Fitting a nanobody to a helical face of a sugar transporter subunit

How do you cover a helical surface where greasy methionine and isoleucine side chains lie among acids, an arginine and a pair of histidines? A binder has to bury the hydrocarbon without stranding the polar groups. That was the problem posed by PTS lactose/cellobiose transporter subunit IIA, from Lactobacillales.

The target sequence: MNDEQVQTVMSIIINAGEARSKSIEAIESIIKNDKKNCEECLKQAHLSLVEAHNDQTKLICLEANESDVELNLITIHSQDHLMTSLVINDLTQEIVKLTEKVNMLETKLNSKL

The starting nanobody: QVQLQESGGGLVQAGGSLRLSCAASAAISEFLLAGWYRQAPGKERAAAAAADIGGNTYAADSVKGRFTISRDNAKNTVYLQMNSLKPEDTAVYYCAAVELFPSGFGYWGQGTQVTVSS

Here is the predicted structure of the unmutated complex.
């Protein structure tokens, strides 16, 4: 792979991986009712996915403009890793909403209103 | 959560060598990709060198032949041997890694400063 493809593929994989990590950390935080850390993790996950999306666009532009883009397993994996990390992040947002509702109901039950 | 801890940075004269270490809190044999990024003052963070689980290595053209990445699975440590250092190599160096399937989690270290004087 040329240097530009190496940079782009590695950036996609690392940023997608970080977004996945931060998505799971957000869920773990909200289960403990740590809303501030949950929100910070979701913000970090979003920023990483924005970077990965920008790199995905660069890769598409490289292919459209140059004949030197190499199809190999690490390049293909960058694509599937980004897509699966996007799915995990989307589901994370819904799990956070559900967990907030569970925490609120648990608080009401414990207060014996 | 895997933690990555960099060490081995410092001040060195041009032409000199440094060895950076990245100690992981979990087995590095489970990393799909592990490597080193660098961020020079006023520049974007860019990949310097990386190794995948298959033993393939990747290096930026600016460091090819001078930087060698290696892994020690027994010590859970990734190394970057930097030789023939140039002032242009001055940057904060970050270790980064992504776990293999099924987790696929990615991690960054805190960074270690490398300064190459003329």
């Amino acid at each position: 792979m040329n240097d530009e493809q190496v940079q782009t593929v590695m950036s996609i994989i690392i940023n997608a991986g970080e977004a996945r990590s931060k998505s799971i950390e957000a869920i773990e935080s909200i289960i403990k009712n740590d809303k501030k850390n949950c929100e910070e993790c979701l913000k970090q996950a979003h920023l990483s996915l924005v970077e990965a999306h920008n790199d995905q666009t660069k890769l598409i532009c490289l292919e459209a403009n140059e004949s030197d883009v190499e199809l190999n397993l690490i390049t293909i994996h960058s694509q599937d890793h980004l897509m699966t990390s996007l799915v995990i992040n989307d589901l994370t947002q819904e799990i956070v909403k559900l967990t907030e509702k569970v925490n609120m109901l648990e608080t009401k039950l414990n207060s014996k209103l | 959560q895997v933690q990555l801890q960099e060490s081995g940075g410092g001040l060195v004269q041009a032409g000199g060598s440094l060895r950076l270490s990245c100690a992981a809190s979990a087995a590095i044999s489970e990393f799909l990709l592990a490597g080193w990024y660098r961020q020079a003052p006023g520049k974007e963070r860019a990949a310097a060198a990386a190794a995948d689980i298959g033993g393939n290595t990747y290096a930026a053209d600016s460091v090819k032949g001078r930087f060698t990445i290696s892994r020690d699975n027994a010590k859970n440590t990734v190394y970057l041997q930097m030789n023939s250092l140039k002032p242009e190599d001055t940057a904060v160096y970050y270790c980064a890694a992504v776990e293999l399937f099924p987790s696929g989690f990615g991690y960054w270290g805190q960074g270690t400063q490398v300064t190459v004087s003329s």

Every structure and binding effect here was computed, not measured. Numbering runs sequentially along each chain, with no antibody scheme.

At the start, the binder's CDR1, CDR2 and framework gathered around target Met10 and Ile14, while CDR3 reached along that helix to Ile24 and across to His81.

Design 1. We began with S103G/F105I in CDR3. Binder Ser103 had hydrogen-bonded through its backbone to target Arg20, and Phe105 had rested against Arg20, Ser21 and Ile24. The variant was predicted to be far less able to bind. No reliable pose emerged, and neither edit could be singled out.

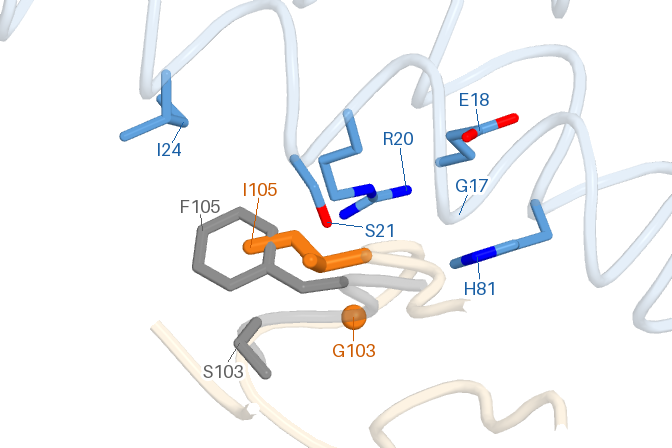
S103G/F105I is overlaid on the earlier pose near target Arg20, Ser21 and Ile24, with old side chains gray, new ones orange and target residues blue. Here and below, any dashes link polar atoms that lie close in one sampled model; the discussion ignores those that don't recur across predictions.

Design 2. A50V/S103D changed CDR2's Ala50, which touched target Met10, and Ser103, the backbone partner of target Arg20. The computed binding verdict: worsened. Val50 still met Met10, but Asp103 only grazed Arg20. Losing that hydrogen bond may have been the cost, and the acid supplied no salt bridge in return.

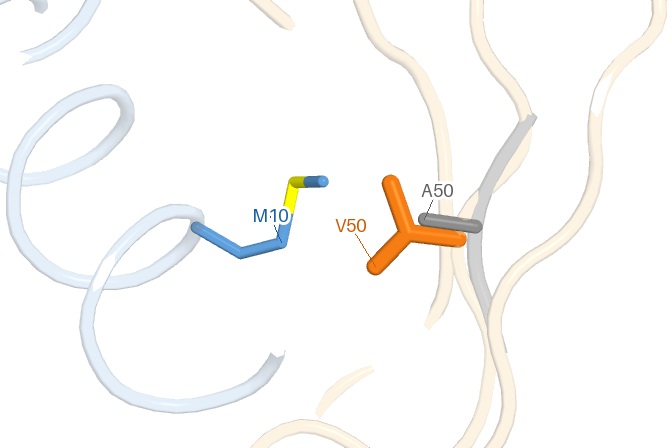
A50V is shown beside target Met10.

Design 3. F105D alone replaced the ring lying on target Arg20, Ser21 and Ile24. In the modelling, it fell far below the running best, with no dependable pose. A short carboxylate was probably poor cover for Ile24, even with an arginine nearby.

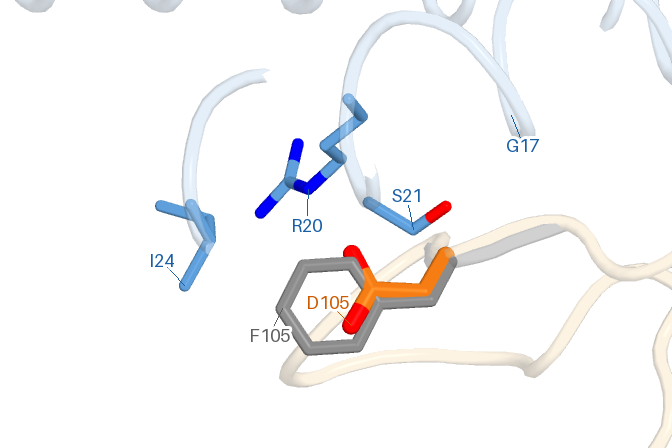
F105D is shown with target Gly17, Arg20, Ser21 and Ile24.

Design 4. S103G/G104F altered neighbors whose backbones bonded to target Arg20 and His81, respectively. The pair was expected to leave the binder much less able to bind. The complex could not be placed with confidence. Shifting the glycine may have changed the loop's preferred shape.

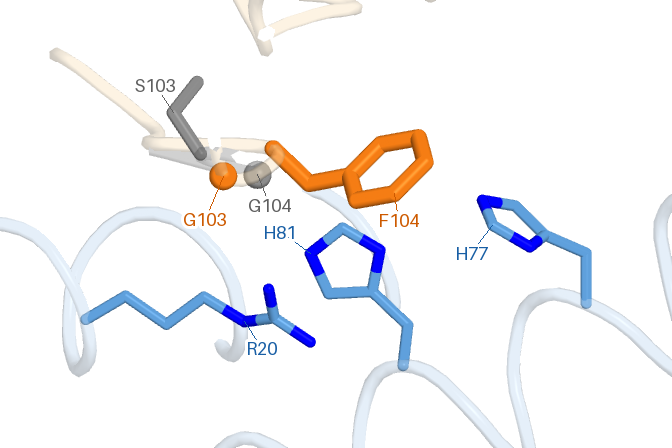
S103G/G104F is shown with target Arg20, His77 and His81.

Design 5. G104Y changed only the glycine bonded to target His81. The predicted verdict on binding: steady, so the starting design stayed. Tyr104 lay against Arg20 and His81, and binder Leu32 also reached His81. There was room for a ring, whose packing perhaps just repaid the lost hydrogen bond.

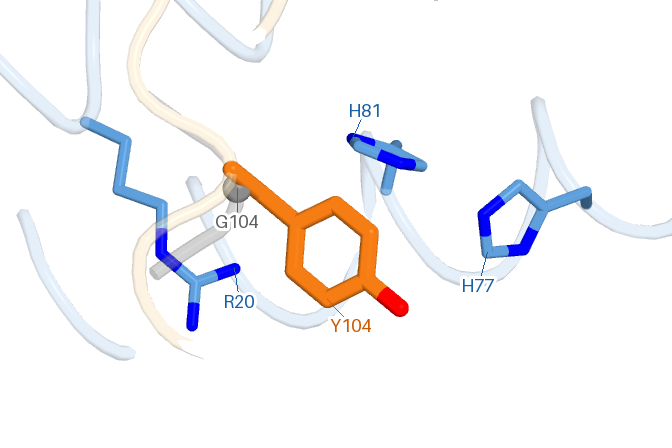
G104Y is shown with target Arg20, His77 and His81.

Design 6. P102E/S103T/Y107R replaced Ser103, bonded to target Arg20, along with CDR3's Pro102 and Tyr107, which brushed Arg20 and Ser21, respectively. As computed, this binder greatly underperformed the running best. With no trustworthy pose, there were no contacts to explain why.

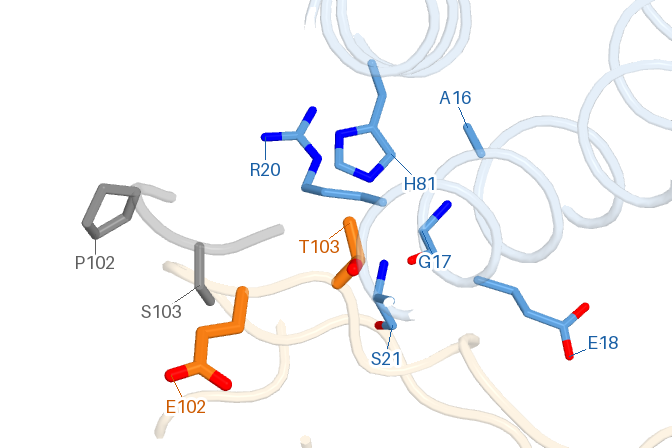
P102E/S103T is overlaid on the earlier pose near target Arg20, Ser21 and His81.

Design 7. L32E/F105K put charges at CDR1's Leu32, which touched target His77, and at Phe105, over target Arg20, Ser21 and Ile24. The variant was predicted to bind better, and became the running best. Glu32 hydrogen-bonded to His77 and His81, while Lys105 lay along Ser21 and Ile24. Plausibly the carboxylate suited the histidines while lysine's long hydrocarbon stem stood in for the ring, though neither edit was tested alone.

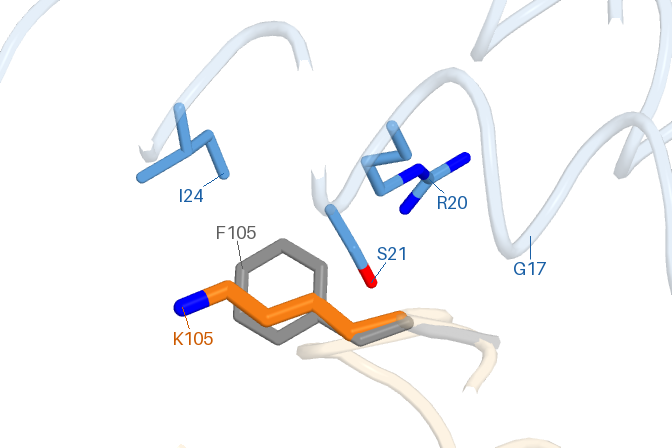
F105K is shown with target Gly17, Arg20, Ser21 and Ile24.

Design 8. D52F replaced a CDR2 aspartate that had no lasting contact with the target. The modelled binding verdict: improved, and the edit was kept. Phe52 settled against target Met10, while binder Tyr58 gained a hydrogen bond to target Asp3. Aromatic rings pair well with methionine, so covering Met10 was the likely benefit.

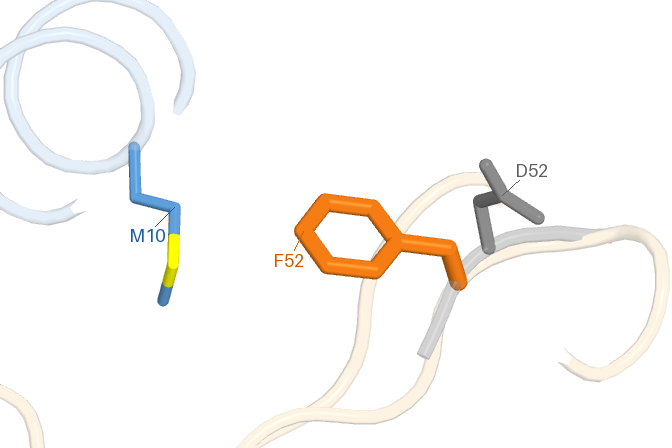
D52F is shown beside target Met10.

Design 9. Next came Y58I/V98L/S103Q. CDR2's Tyr58 had hydrogen-bonded to target Asp3 and Gln7, CDR3's Val98 had touched Ile13 and Ile14, and Ser103 had bonded to Arg20. The prediction put this binder far behind the running best. Gln103 kept the backbone bond, but Ile58 offered only packing, and Leu98 shifted to target Gly17 and His81. Binder Leu33 also lost Ile13 and Ile14. Missing hydrogen bonds and poorer isoleucine cover may both have mattered.

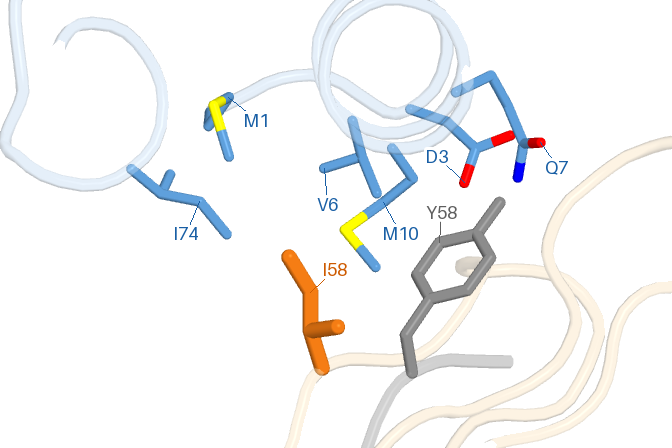
Y58I is shown with target Asp3, Val6, Gln7 and Met10.

Design 10. K105T/G106Y changed Lys105, lying over target Ser21 and Ile24, and Gly106, whose backbone bonded to target Gly17 and Ser21. The variant was expected to be far less able to bind, and gave no convincing pose. A large ring may not have fitted where the backbones met, though shortening the lysine could also have hurt.

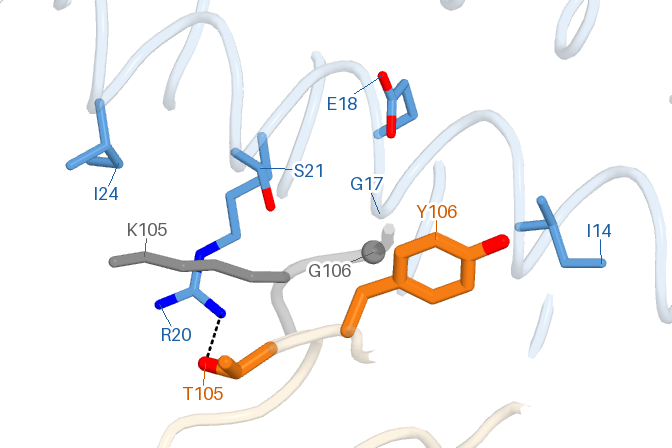
K105T/G106Y is shown with target Ile14, Gly17, Ser21 and Ile24.

Design 11. A34V enlarged a CDR1 alanine with no persistent target contact. The computed verdict: binding held steady. Val34 made no stable contact either, which probably explained the indifference, and it was not kept.

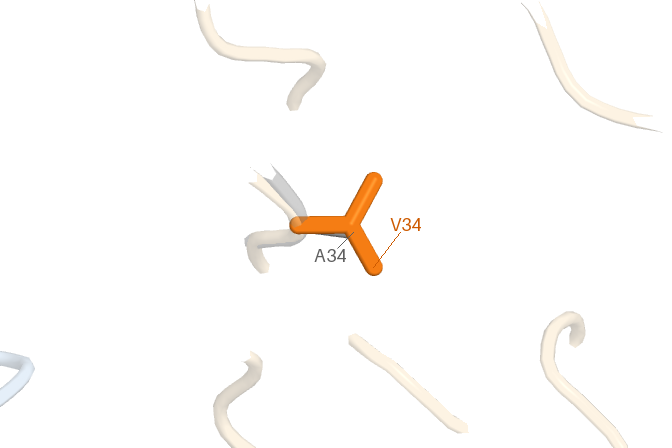
A34V is shown with no target residue close enough to draw.

Design 12. F101Y added a hydroxyl to a CDR3 ring resting on target His77 and His81. In the model, it performed like the running best and was set aside. Tyr101 lost those contacts, while binder Glu44 formed a salt bridge with target Lys58. Either the changes offset each other or the ring's packing mattered little.

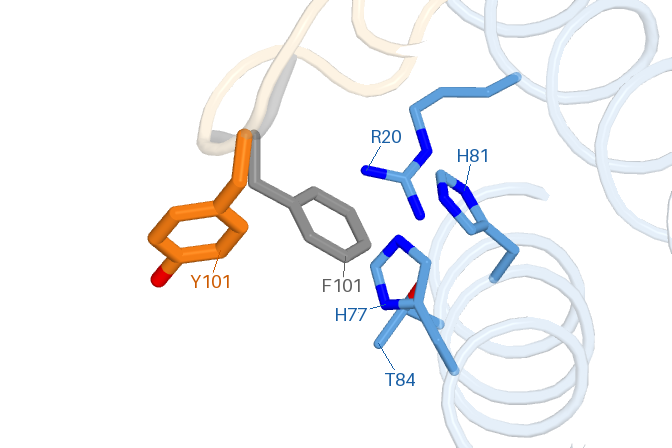
F101Y is shown with target Arg20, His77, His81 and Thr84.

Design 13. G106T gave a side chain to the glycine bonded to target Gly17 and Ser21. It was predicted to leave the binder less able to bind. Yet Thr106 kept both bonds and added others to the backbone of target Ile14 and Glu18. Elsewhere, binder Leu33, Ala96 and Phe101 lost their hold on target Ile13, Ile14 and His77, respectively. The added bulk may have wedged the surrounding surfaces apart.

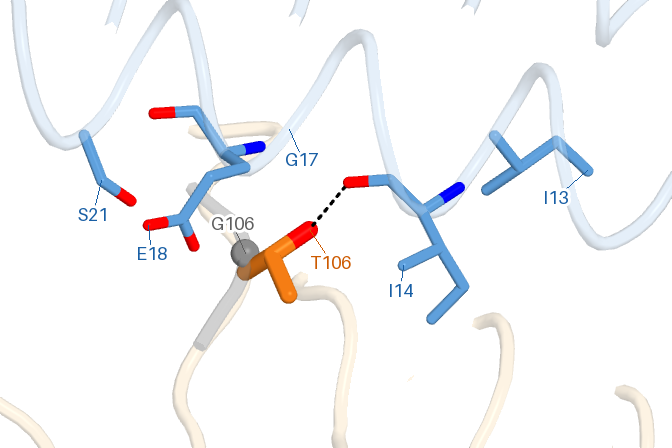
G106T is shown with target Ile14, Gly17, Glu18 and Ser21.

Design 14. I28V/L100S/G104Y changed CDR1's Ile28 and CDR3's Leu100, neither in steady target contact, and Gly104, which by now only skimmed target Gly17, Arg20 and His81. The predicted binding verdict: improved, and all three edits were kept. Tyr104 packed against Arg20 and His81, binder Trp108 gained a hydrogen bond to target Asn15, and Val28 and Ser100 stayed off the interface. It was tempting to credit the tyrosine, but alone it had been neutral, so its companions or the earlier edits may have mattered.

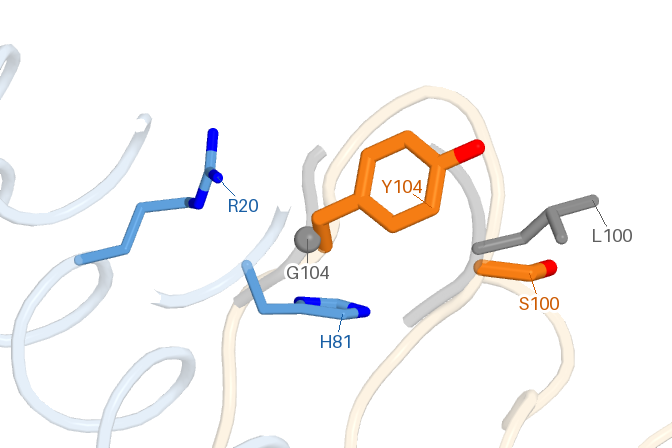
L100S/G104Y is shown with target Arg20 and His81.

Design 15. A96E/V98Y/Y107H altered CDR3's Ala96, on target Ile14, Val98, on Ile13 and Ile14, and Tyr107, which grazed Ser21. When modelled, the binder fell far short of the running best. Glu96 and His107 found no stable partners, and Tyr98 kept only Ile14. Charge and bulk probably suited this hydrophobic patch poorly, though their effects were not separated.

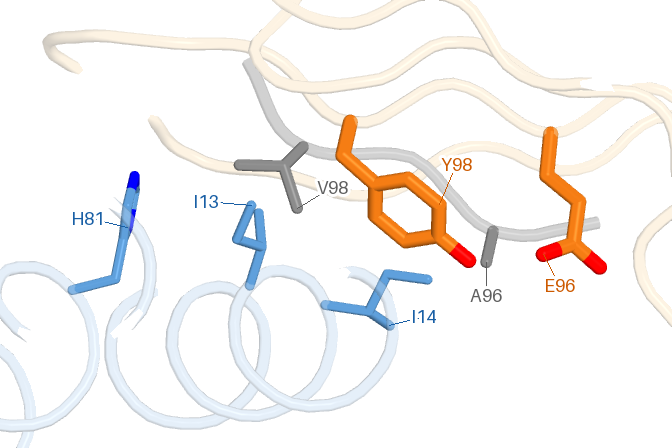
A96E/V98Y is shown with target Ile13, Ile14 and His81.

Design 16. A50Y/Y58K/Y104Q replaced Ala50, just reaching target Met10, Tyr58, bonded to Asp3 and Gln7, and Tyr104, against Arg20 and His81. The variant was predicted to be much less able to bind. Tyr50 covered target Val6 and Met10, and Gln104 kept its predecessor's partners, but binder Lys58 merely brushed target Met1 and Val6. Losing Tyr58 was a plausible cause, as in design 9, but was never isolated.

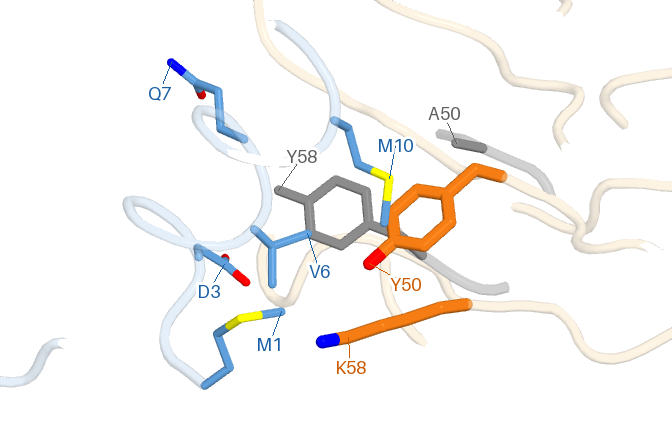
A50Y/Y58K is shown with target Asp3, Val6, Gln7 and Met10.

The overall best was design 14, carrying I28V/L32E/D52F/L100S/G104Y/F105K. It was predicted to bind far better than the start, with a confidently modelled interface.

Its sequence: QVQLQESGGGLVQAGGSLRLSCAASAAVSEFELAGWYRQAPGKERAAAAAAFIGGNTYAADSVKGRFTISRDNAKNTVYLQMNSLKPEDTAVYYCAAVESFPSYKGYWGQGTQVTVSS

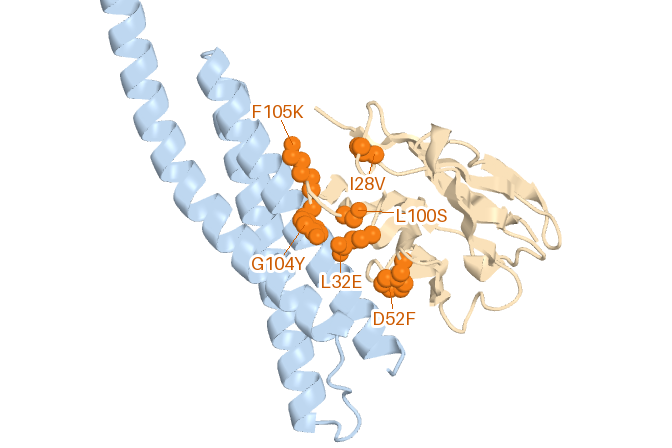
The final complex is shown with the target pale blue, the binder pale orange and side chains that differ from the start as orange spheres.

So what did this target want? Over its Met10, Ile13 and Ile14, the predictions favored hydrophobic cover: an aromatic ring at binder position 52 and compact Ala96 and Val98, alongside the unedited Leu33, Tyr37 and Trp108. Around that patch they favored hydrogen bonds, from binder Tyr58 to target Asp3 and Gln7, and between binder Glu32 and the target histidines, although that evidence came from combined edits.

In CDR3, they favored glycine at 106, where the backbones met, and a side chain at 105 with enough hydrocarbon reach to cover target Ile24, while tyrosine at 104 fitted against target Arg20 and His81. They argued against aspartate at 105, bulk at 106, and charge or bulk over Ile13 and Ile14. Ser103 also looked safest left alone, since every design that changed it fared worse, though always in company with other edits.